# Side-chain swaps in a nanobody designed against bacterial malate dehydrogenase

The target was a bacterial malate dehydrogenase, the enzyme that interconverts malate and oxaloacetate, possibly represented here by a single domain. The site consisted mainly of loops and neighbouring helices.

Target sequence: MTLKPPVRIAVTGAAGQIAYATLFRIAGGIMLGRDQPVILQLLDLPQAQQALRGVIMEMQDCAFPLLADIFATDDPEVAFKDADIALLIGARPRTQGMERADLLHANAEIFKIQGAALNKVANRNVKVLVVGNPANTNAYIAMKSAPDIPPENFTALMRLDHHRAVS

Starting nanobody: QVQLVESGGGLVQAGGSLRLSCAASGFTFRIDAMYWYRQAPGKEREWVAAIMVVGGRPRYADSVKGRFTISRDNAKNTVYLQMNSLKPEDTAVYYCNVEAISSSGIYADYWGQGTQVTVSA

This is the structural model for those sequences.
């Protein structure tokens, strides 16, 4: 089987449980296929970097043939640099005491920041997959914050475990 | 380094009052919301009150509405819980929770160590 050139996949909220399962599926070829090597570019908070180093070591011990490289950072401009795919996991969760408007405002800020960083440093044709709920609204906000990326490249994912790979 | 320091807990008779404080320091990014939670022995942690940093109206769990008041001093990055008309069922460890959005656009939340409130019959 002839392997394709590696693609760069940025993953936000990378220290979280949803991201953890997703990283192993990507490295195993379930998301993009058995002939598609990947470079994983993991973004999370500065205080999460030690946990991410542990995840990286665990994945390196698995010796995934499709995992061409993996690194962690707390800088979105490093994480999104030249990304071909951006998987935006995590949003402001609904907590007791929040009205709908409060939740929408907090998520708008999150996805404006991430969309602007994507617009600045990602591949111009990056595919952006938004998992954090409300996923449709959050994908719209990220899209509006990234005017140089084609709008059709933004997708809301309701259930990450049922996502089919795009090649 | 982010720190949350709760204070003001103690022992009080039913019908009494206490004022809890939670001082937040070490934040380099915007605090979005501040909360009080409580956990009684053998029970799950439950939400008590919330205050949004920008324009937010205070919110309360039904069990404390009318008796507790949450407030914030933005200059001191401190949230308060004024607890009046205390009942034995208010006995719990009270926790401060602060939510923030990082400069990277990542949601984060932080918890204090808790302060014990004991209301005797």
């Amino acid at each position: 089987m002839t392997l394709k050139p590696p693609v760069r996949i940025a993953v936000t909220g990378a220290a979280g449980q949803i991201a953890y399962a997703t990283l192993f599926r990507i490295a195993g070829g379930i998301m993009l296929g058995r002939d598609q090597p990947v470079i994983l570019q993991l973004l999370d908070l500065p205080q999460a970097q030690q946990a991410l180093r542990g995840v990286i070591m665990e994945m390196q011990d698995c010796a995934f043939p499709l995992l061409a490289d993996i690194f962690a950072t707390d800088d979105p401009e490093v994480a999104f640099k030249d990304a071909d795919i951006a998987l935006l996991i995590g949003a402001r969760p609904r907590t007791q005491g929040m009205e709908r408007a409060d939740l929408l405002h907090a998520n708008a800020e999150i996805f404006k920041i991430q969309g602007a960083a994507l617009n600045k440093v990602a591949n111009r044709n990056v595919k952006v997959l938004v998992v954090g709920n409300p996923a449709n609204t959050n994908a719209y906000i990220a899209m509006k914050s990234a005017p140089d990326i084609p709008p059709e490249n933004f997708t809301a994912l309701m259930r990450l475990d049922h996502h089919r790979a795009v090649s | 380094q982010v720190q949350l320091v709760e204070s003001g807990g103690g022992l009080v008779q039913a019908g009494g009052s206490l004022r809890l404080s939670c001082a937040a320091s070490g934040f380099t990014f915007r605090i979005d919301a501040m909360y009080w939670y409580r956990q009684a022995p053998g029970k799950e942690r439950e939400w008590v009150a919330a205050i949004m940093v920008v324009g937010g109206r205070p919110r309360y769990a039904d069990s404390v509405k009318g008796r507790f008041t949450i407030s914030r001093d933005n200059a001191k990055n401190t949230v308060y819980l004024q607890m009046n008309s205390l009942k034995p069922e208010d006995t719990a460890v009270y926790y401060c929770n602060v939510e923030a959005i990082s400069s990277s656009g990542i949601y984060a939340d932080y918890w204090g160590q808790g302060t014990q409130v004991t209301v005797s019959a």

Residues are numbered sequentially along each chain, not by an antibody scheme. All structures and binding effects were computed, and only experiments could confirm them.

In the starting model, the binder's CDR3 loop lay against target L43–Q47 and the helix spanning target D102–Q114. Residues from all three CDRs and the framework met the target's R92–E99 loop. Each mutant was made from, and compared with, the best design so far, called the reference.

## 1. G105K

Binder G105, in CDR3, hydrogen-bonded through its backbone to target Q114. With lysine there, the mutant came out far behind in the prediction. It could not be placed reliably on the target, possibly because a long, charged side chain did not fit beside the helix.

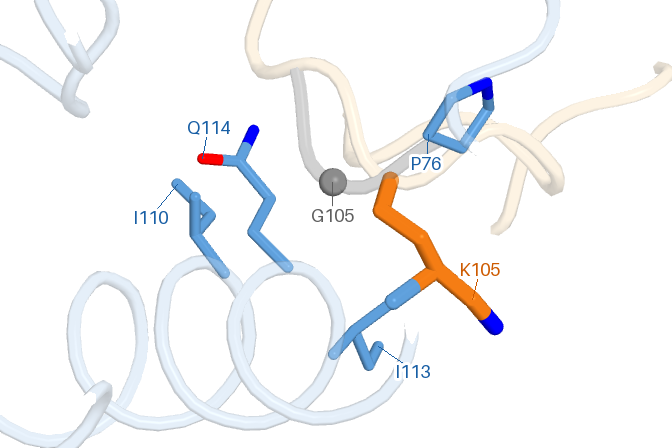
G105K beside target I110, I113 and Q114, with the old side chain in gray, the new one in orange and target residues in blue. In every panel, a dashed line is a polar contact in that particular model; the text follows the consensus of the predictions, so the two can differ.

## 2. A50H

Histidine replaced binder A50, a CDR2 residue that only grazed target G97. The mutant was predicted to bind more weakly. Its position on the target was uncertain, but the ring may have crowded the target loop where a methyl group had fitted.

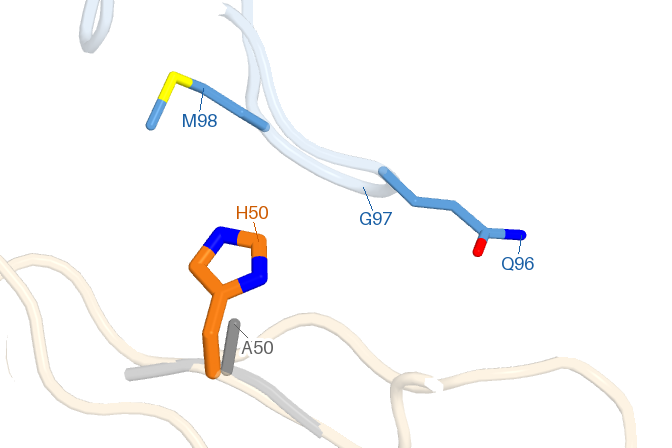
A50H with target Q96, G97 and M98.

## 3. R59H and G105I

This mutant put histidine at binder R59, which formed salt bridges with target E99 and D102, and isoleucine at G105, the backbone partner of target Q114. Predicted binding was much weaker. No dependable model of the complex emerged. Lost charge pairing, branched bulk at position 105 or both could have been responsible.

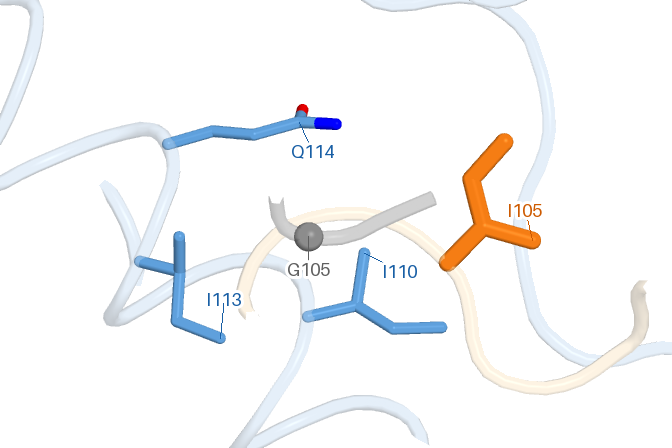
G105I overlaid on the reference pose, near target I110, I113 and Q114.

## 4. S104K

Binder S104 in CDR3 hydrogen-bonded to the backbone of target D74 and rested against P76. Swapping it for lysine put the mutant behind in the prediction. The binding geometry was unresolved, although lysine would be unlikely to reproduce a short hydroxyl-to-backbone bond.

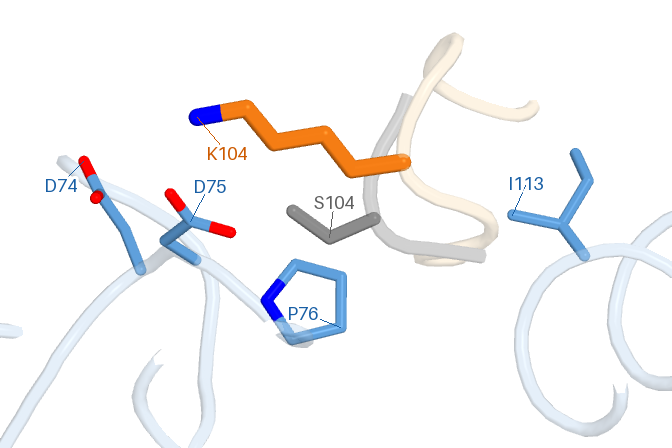
S104K with target D74, D75, P76 and I113.

## 5. G105Y

Tyrosine took the place of binder G105, whose backbone bonded to target Q114. This mutant was predicted to bind far more weakly. It had no well-defined placement, consistent with there being little room for a large side chain at this point in CDR3.

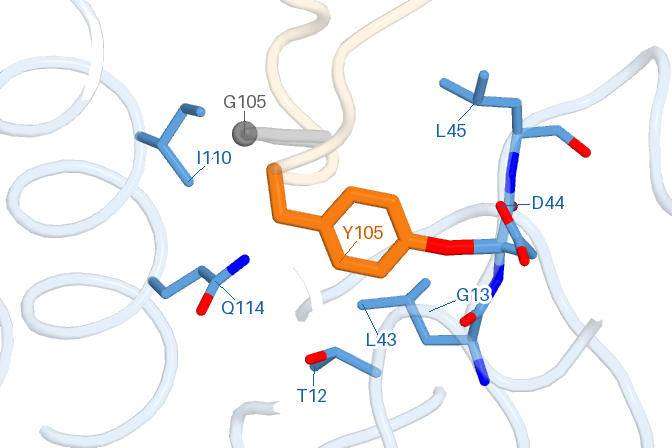
G105Y with target L43, D44, L45, I110 and Q114.

## 6. D32M and E99Y

Binder D32 in CDR1 and E99 in CDR3, both salt-bridged to target R92, became methionine and tyrosine. The pair fell far behind in the prediction, and the complex could not be modelled with confidence. Removing the arginine's acidic partners while adding bulk was a plausible cause, though the effects of the swaps could not be separated.

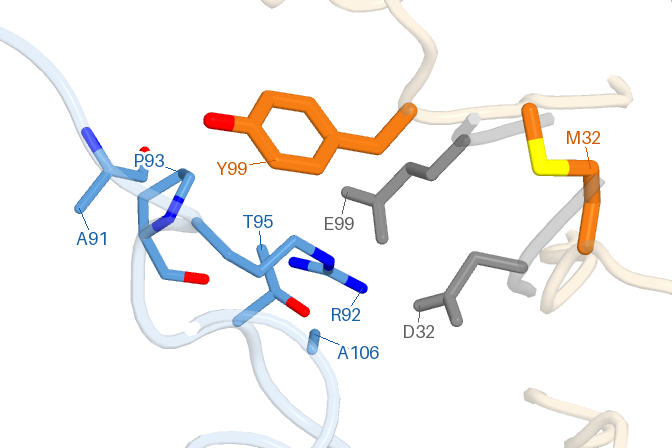
D32M and E99Y overlaid on the reference pose, near target R92, P93 and T95.

## 7. I101R

Binder I101 in CDR3 lay against A106, E109 and I110 of the target helix. Arginine in its place gave much weaker predicted binding, with no trustworthy pose. Despite the nearby target glutamate, this patch probably suited a compact nonpolar side chain better than a long, charged one.

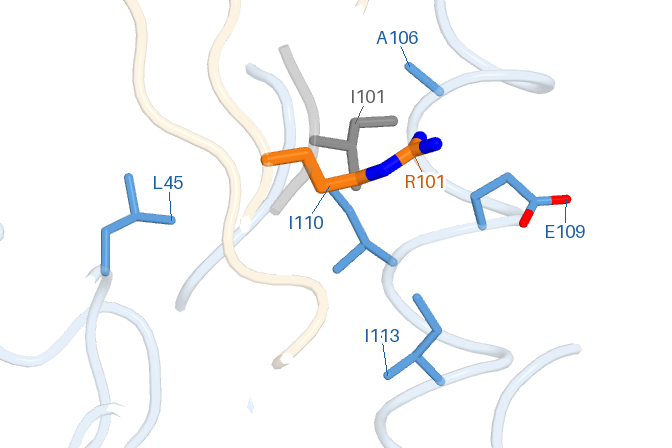
I101R with target A106, E109, I110 and I113.

## 8. I106L

Binder I106, which packed against target L43, D44 and L45 from CDR3, was swapped for leucine. The mutant came out ahead in the prediction and replaced the starting design as the reference. Leucine touched the same residues, so the contacts alone did not explain the gain. Branching farther from the backbone may have improved the fit.

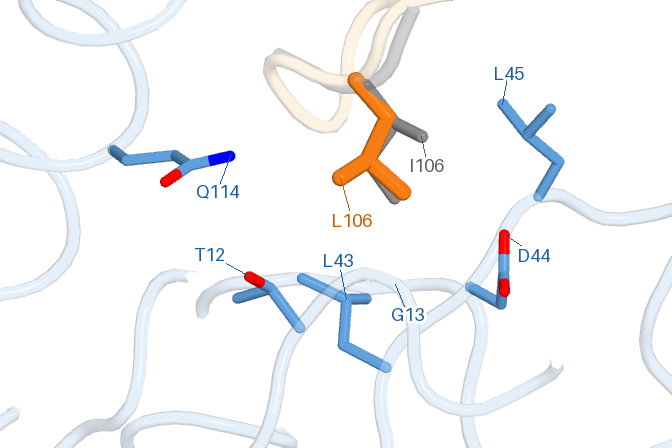
I106L with target T12, G13, L43, D44 and L45.

## 9. L106H

Histidine then replaced binder L106 against target L43–L45. The prediction was about level with the reference, and leucine was kept. Histidine preserved the packing, reached target T12 and hydrogen-bonded to the backbones of G13 and L43. Binder F29 gained contact with target P46, while binder S104 traded its bond to target D74 for a backbone bond to Q114. The cost of burying a polar ring may have offset the added bonds.

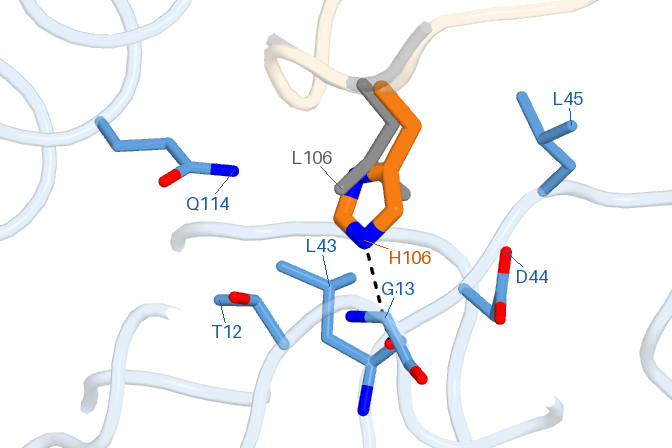
L106H with target T12, G13, L43, D44 and L45.

## 10. E99Q

Binder E99, salt-bridged to target R92, was swapped for glutamine, its neutral counterpart. The mutant was predicted to bind far more tightly and became the reference.

Q99 packed against and hydrogen-bonded to both target R92 and T95. Binder Y35 lost its bond to target R92 but now lay against Q96 and bonded to its backbone. An amide can donate as well as accept hydrogen bonds and is cheaper to bury than a carboxylate. That probably suited this loop, where binder D32 already offered the arginine a countercharge.

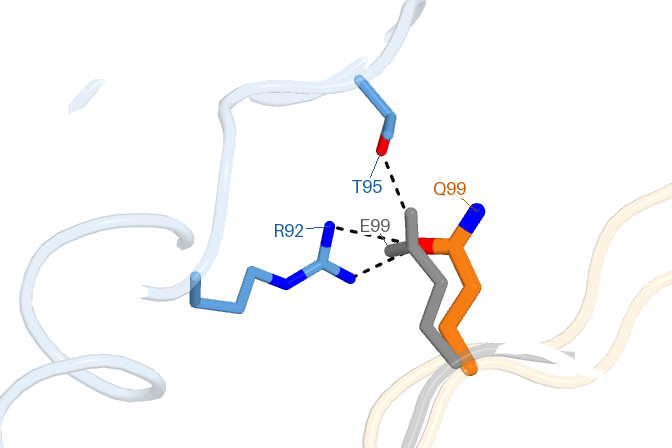
E99Q with target R92 and T95.

## 11. I101Y and S104M

Tyrosine replaced binder I101, which contacted target A106, E109 and I110, and methionine replaced binder S104, which met target D74 and P76. The prediction placed this mutant far behind. Y101 retained only target E109, and M104 kept P76 without the bond to D74. Binder Q99 also lost target T95, and binder Y35 stopped packing against Q96. The larger residues may together have shifted the binder.

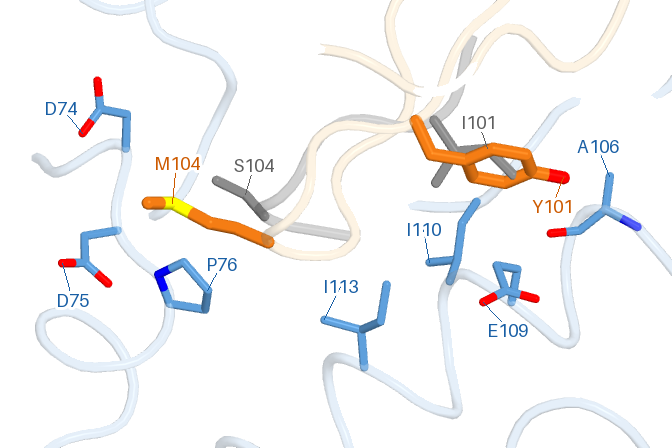
I101Y and S104M with target D74, P76, A106, E109 and I110.

## 12. G55S and D109E

Binder G55 in CDR2 and D109 in CDR3, neither in steady contact with the target, became serine and glutamate. The mutant was predicted to bind more tightly, and both swaps were carried forward. S55 only brushed target D102, as binder E109 did target T95. Such marginal contacts did not explain the gain, and neither swap could be credited alone.

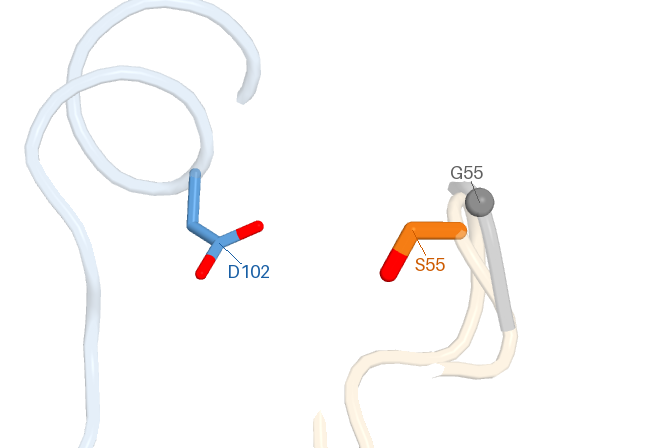
G55S with target D102.

## 13. A108Y

Binder A108 in CDR3 sat against target L45. With tyrosine there, the mutant came out behind in the prediction. The ring still touched L45 but found no new partner, suggesting that it added bulk where a methyl group was enough.

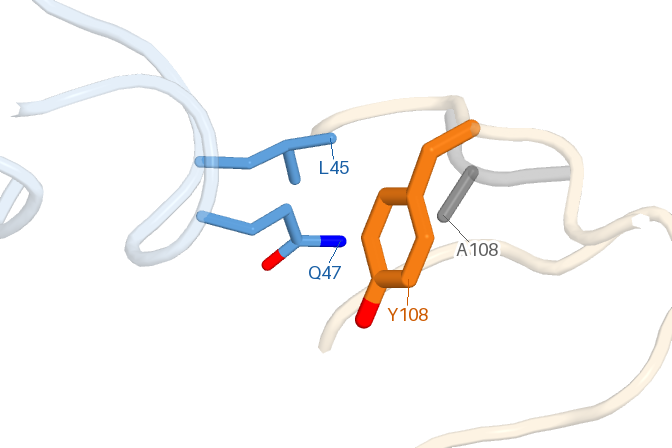
A108Y with target L45 and Q47.

## 14. S103G

Binder S103, a CDR3 residue in glancing contact with target I113, was reduced to glycine. Predicted binding was essentially unchanged, and the reference kept serine. Glycine made similarly faint contact, so the hydroxyl probably contributed little.

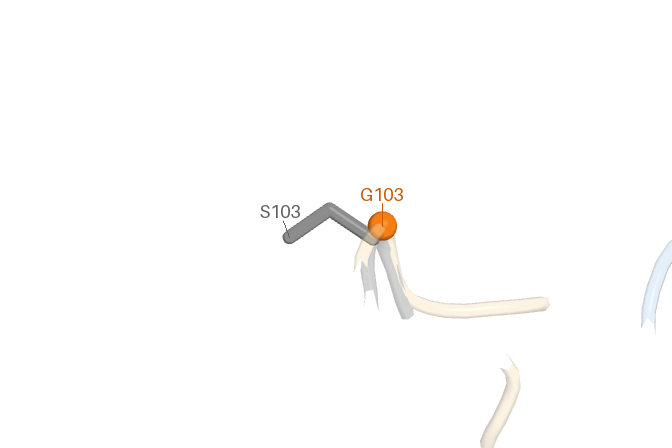
S103G, with no target residue near enough to be shown.

## 15. Q99E

Binder Q99, hydrogen-bonded to target R92 and T95, was returned to glutamate. The mutant was predicted to bind much more weakly. The salt bridge to R92 reappeared, but position 99 no longer engaged T95, and binder Y35 lost its hold on target Q96. This mirrored mutant 10 and supported the inference that the amide's network was worth more than an extra charge pair.

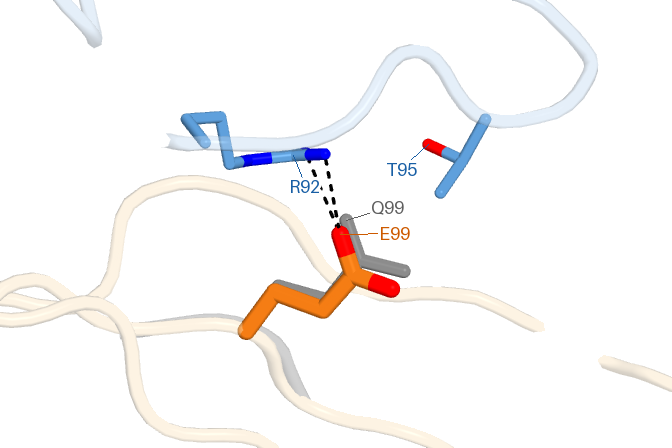
Q99E with target R92 and T95.

## 16. D32Y

Tyrosine replaced binder D32, the salt-bridge partner of target R92. The mutant landed far behind in the prediction and had no reliable placement. With binder position 99 now neutral, the swap probably left the arginine without a countercharge, and the ring may also have crowded it.

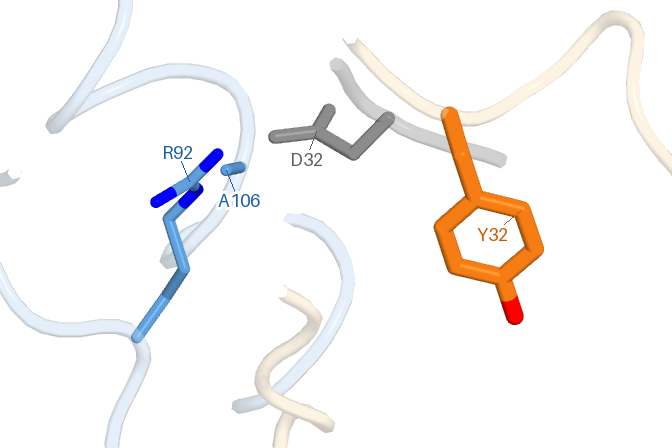
D32Y overlaid on the reference pose, near target R92 and A106.

## 17. I101V and G105N

Binder I101, against target A106, E109 and I110, was shortened to valine, while binder G105, bonded to target Q114, became asparagine. Together they gave weaker predicted binding. V101 reached only target I110. N105 kept the backbone bond to Q114, packed against I110 and I113, and bonded to the I110 backbone, while binder Y35 lost its packing on target T95. Position 105 could thus accommodate a modest side chain, but its new contacts apparently did not repay the packing lost elsewhere. Neither swap was tested alone.

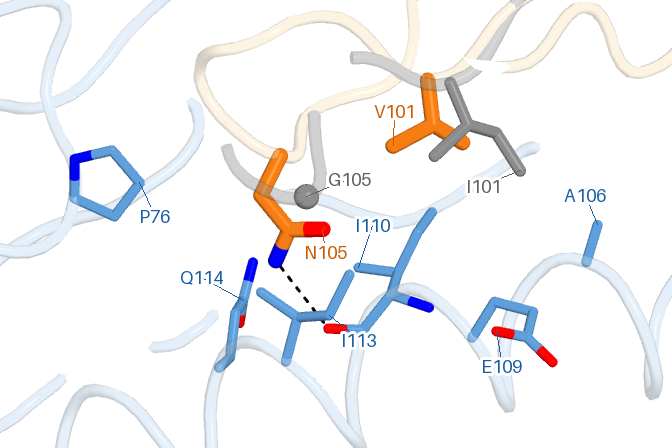
I101V and G105N with target A106, E109, I110, I113 and Q114.

## 18. Y107E

Binder Y107 in CDR3, which lay against target R92 and P93, was swapped for glutamate. In the prediction, the mutant trailed the reference by a wide margin. E107 still touched R92 and formed a salt bridge with it, but lost P93. Binder Q99 no longer hydrogen-bonded to target R92, and binder Y35 lost packing on T95 and Q96. The added acid may have competed for the arginine while removing the loop's aromatic support.

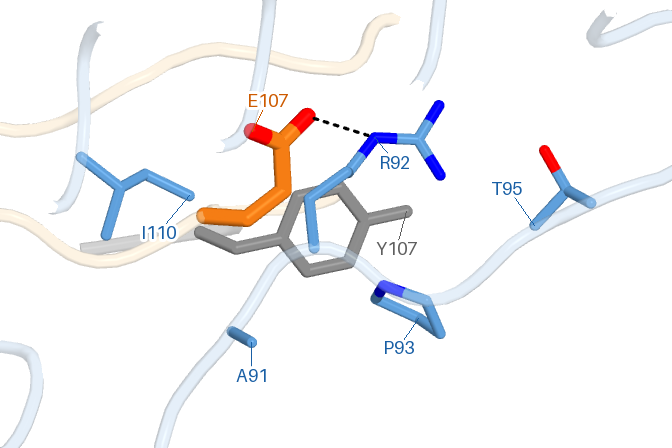
Y107E with target A91, R92, P93 and T95.

## The resulting design and the target's preferences

The best design overall was mutant 12, which carried G55S, E99Q, I106L and D109E.

Final sequence: QVQLVESGGGLVQAGGSLRLSCAASGFTFRIDAMYWYRQAPGKEREWVAAIMVVSGRPRYADSVKGRFTISRDNAKNTVYLQMNSLKPEDTAVYYCNVQAISSSGLYAEYWGQGTQVTVSA

It was predicted to bind far more tightly than the starting nanobody, and its interface was modelled with confidence.

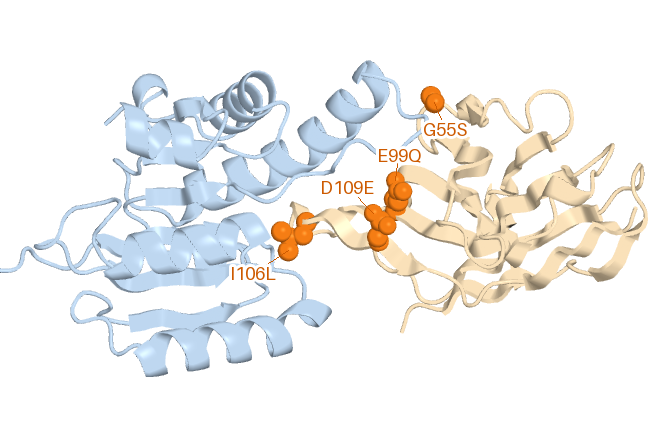
The final complex, with the target in pale blue, the binder in pale orange and side chains that differ from the start as orange spheres.

Around target R92 and its loop, the predictions favored an acid at binder position 32, a neutral amide at 99 and an aromatic ring at 107, with binder Y35 engaging target T95 and Q96. Binder W47 and M52 lined the rest of that loop. Binder R59 paired with target E99 and D102, and binder R30 with target E109, although neither arginine was tested alone.

Along the target helix, the predictions favored isoleucine at binder position 101 and glycine at 105, with serine at 104 beside target P76. Against target L43–L45, they favored leucine at 106, where histidine did about as well, and a small alanine at 108. They disfavored large side chains at binder positions 32, 50, 101, 104, 105 and 108, and extra acids facing target R92, even when those acids formed salt bridges.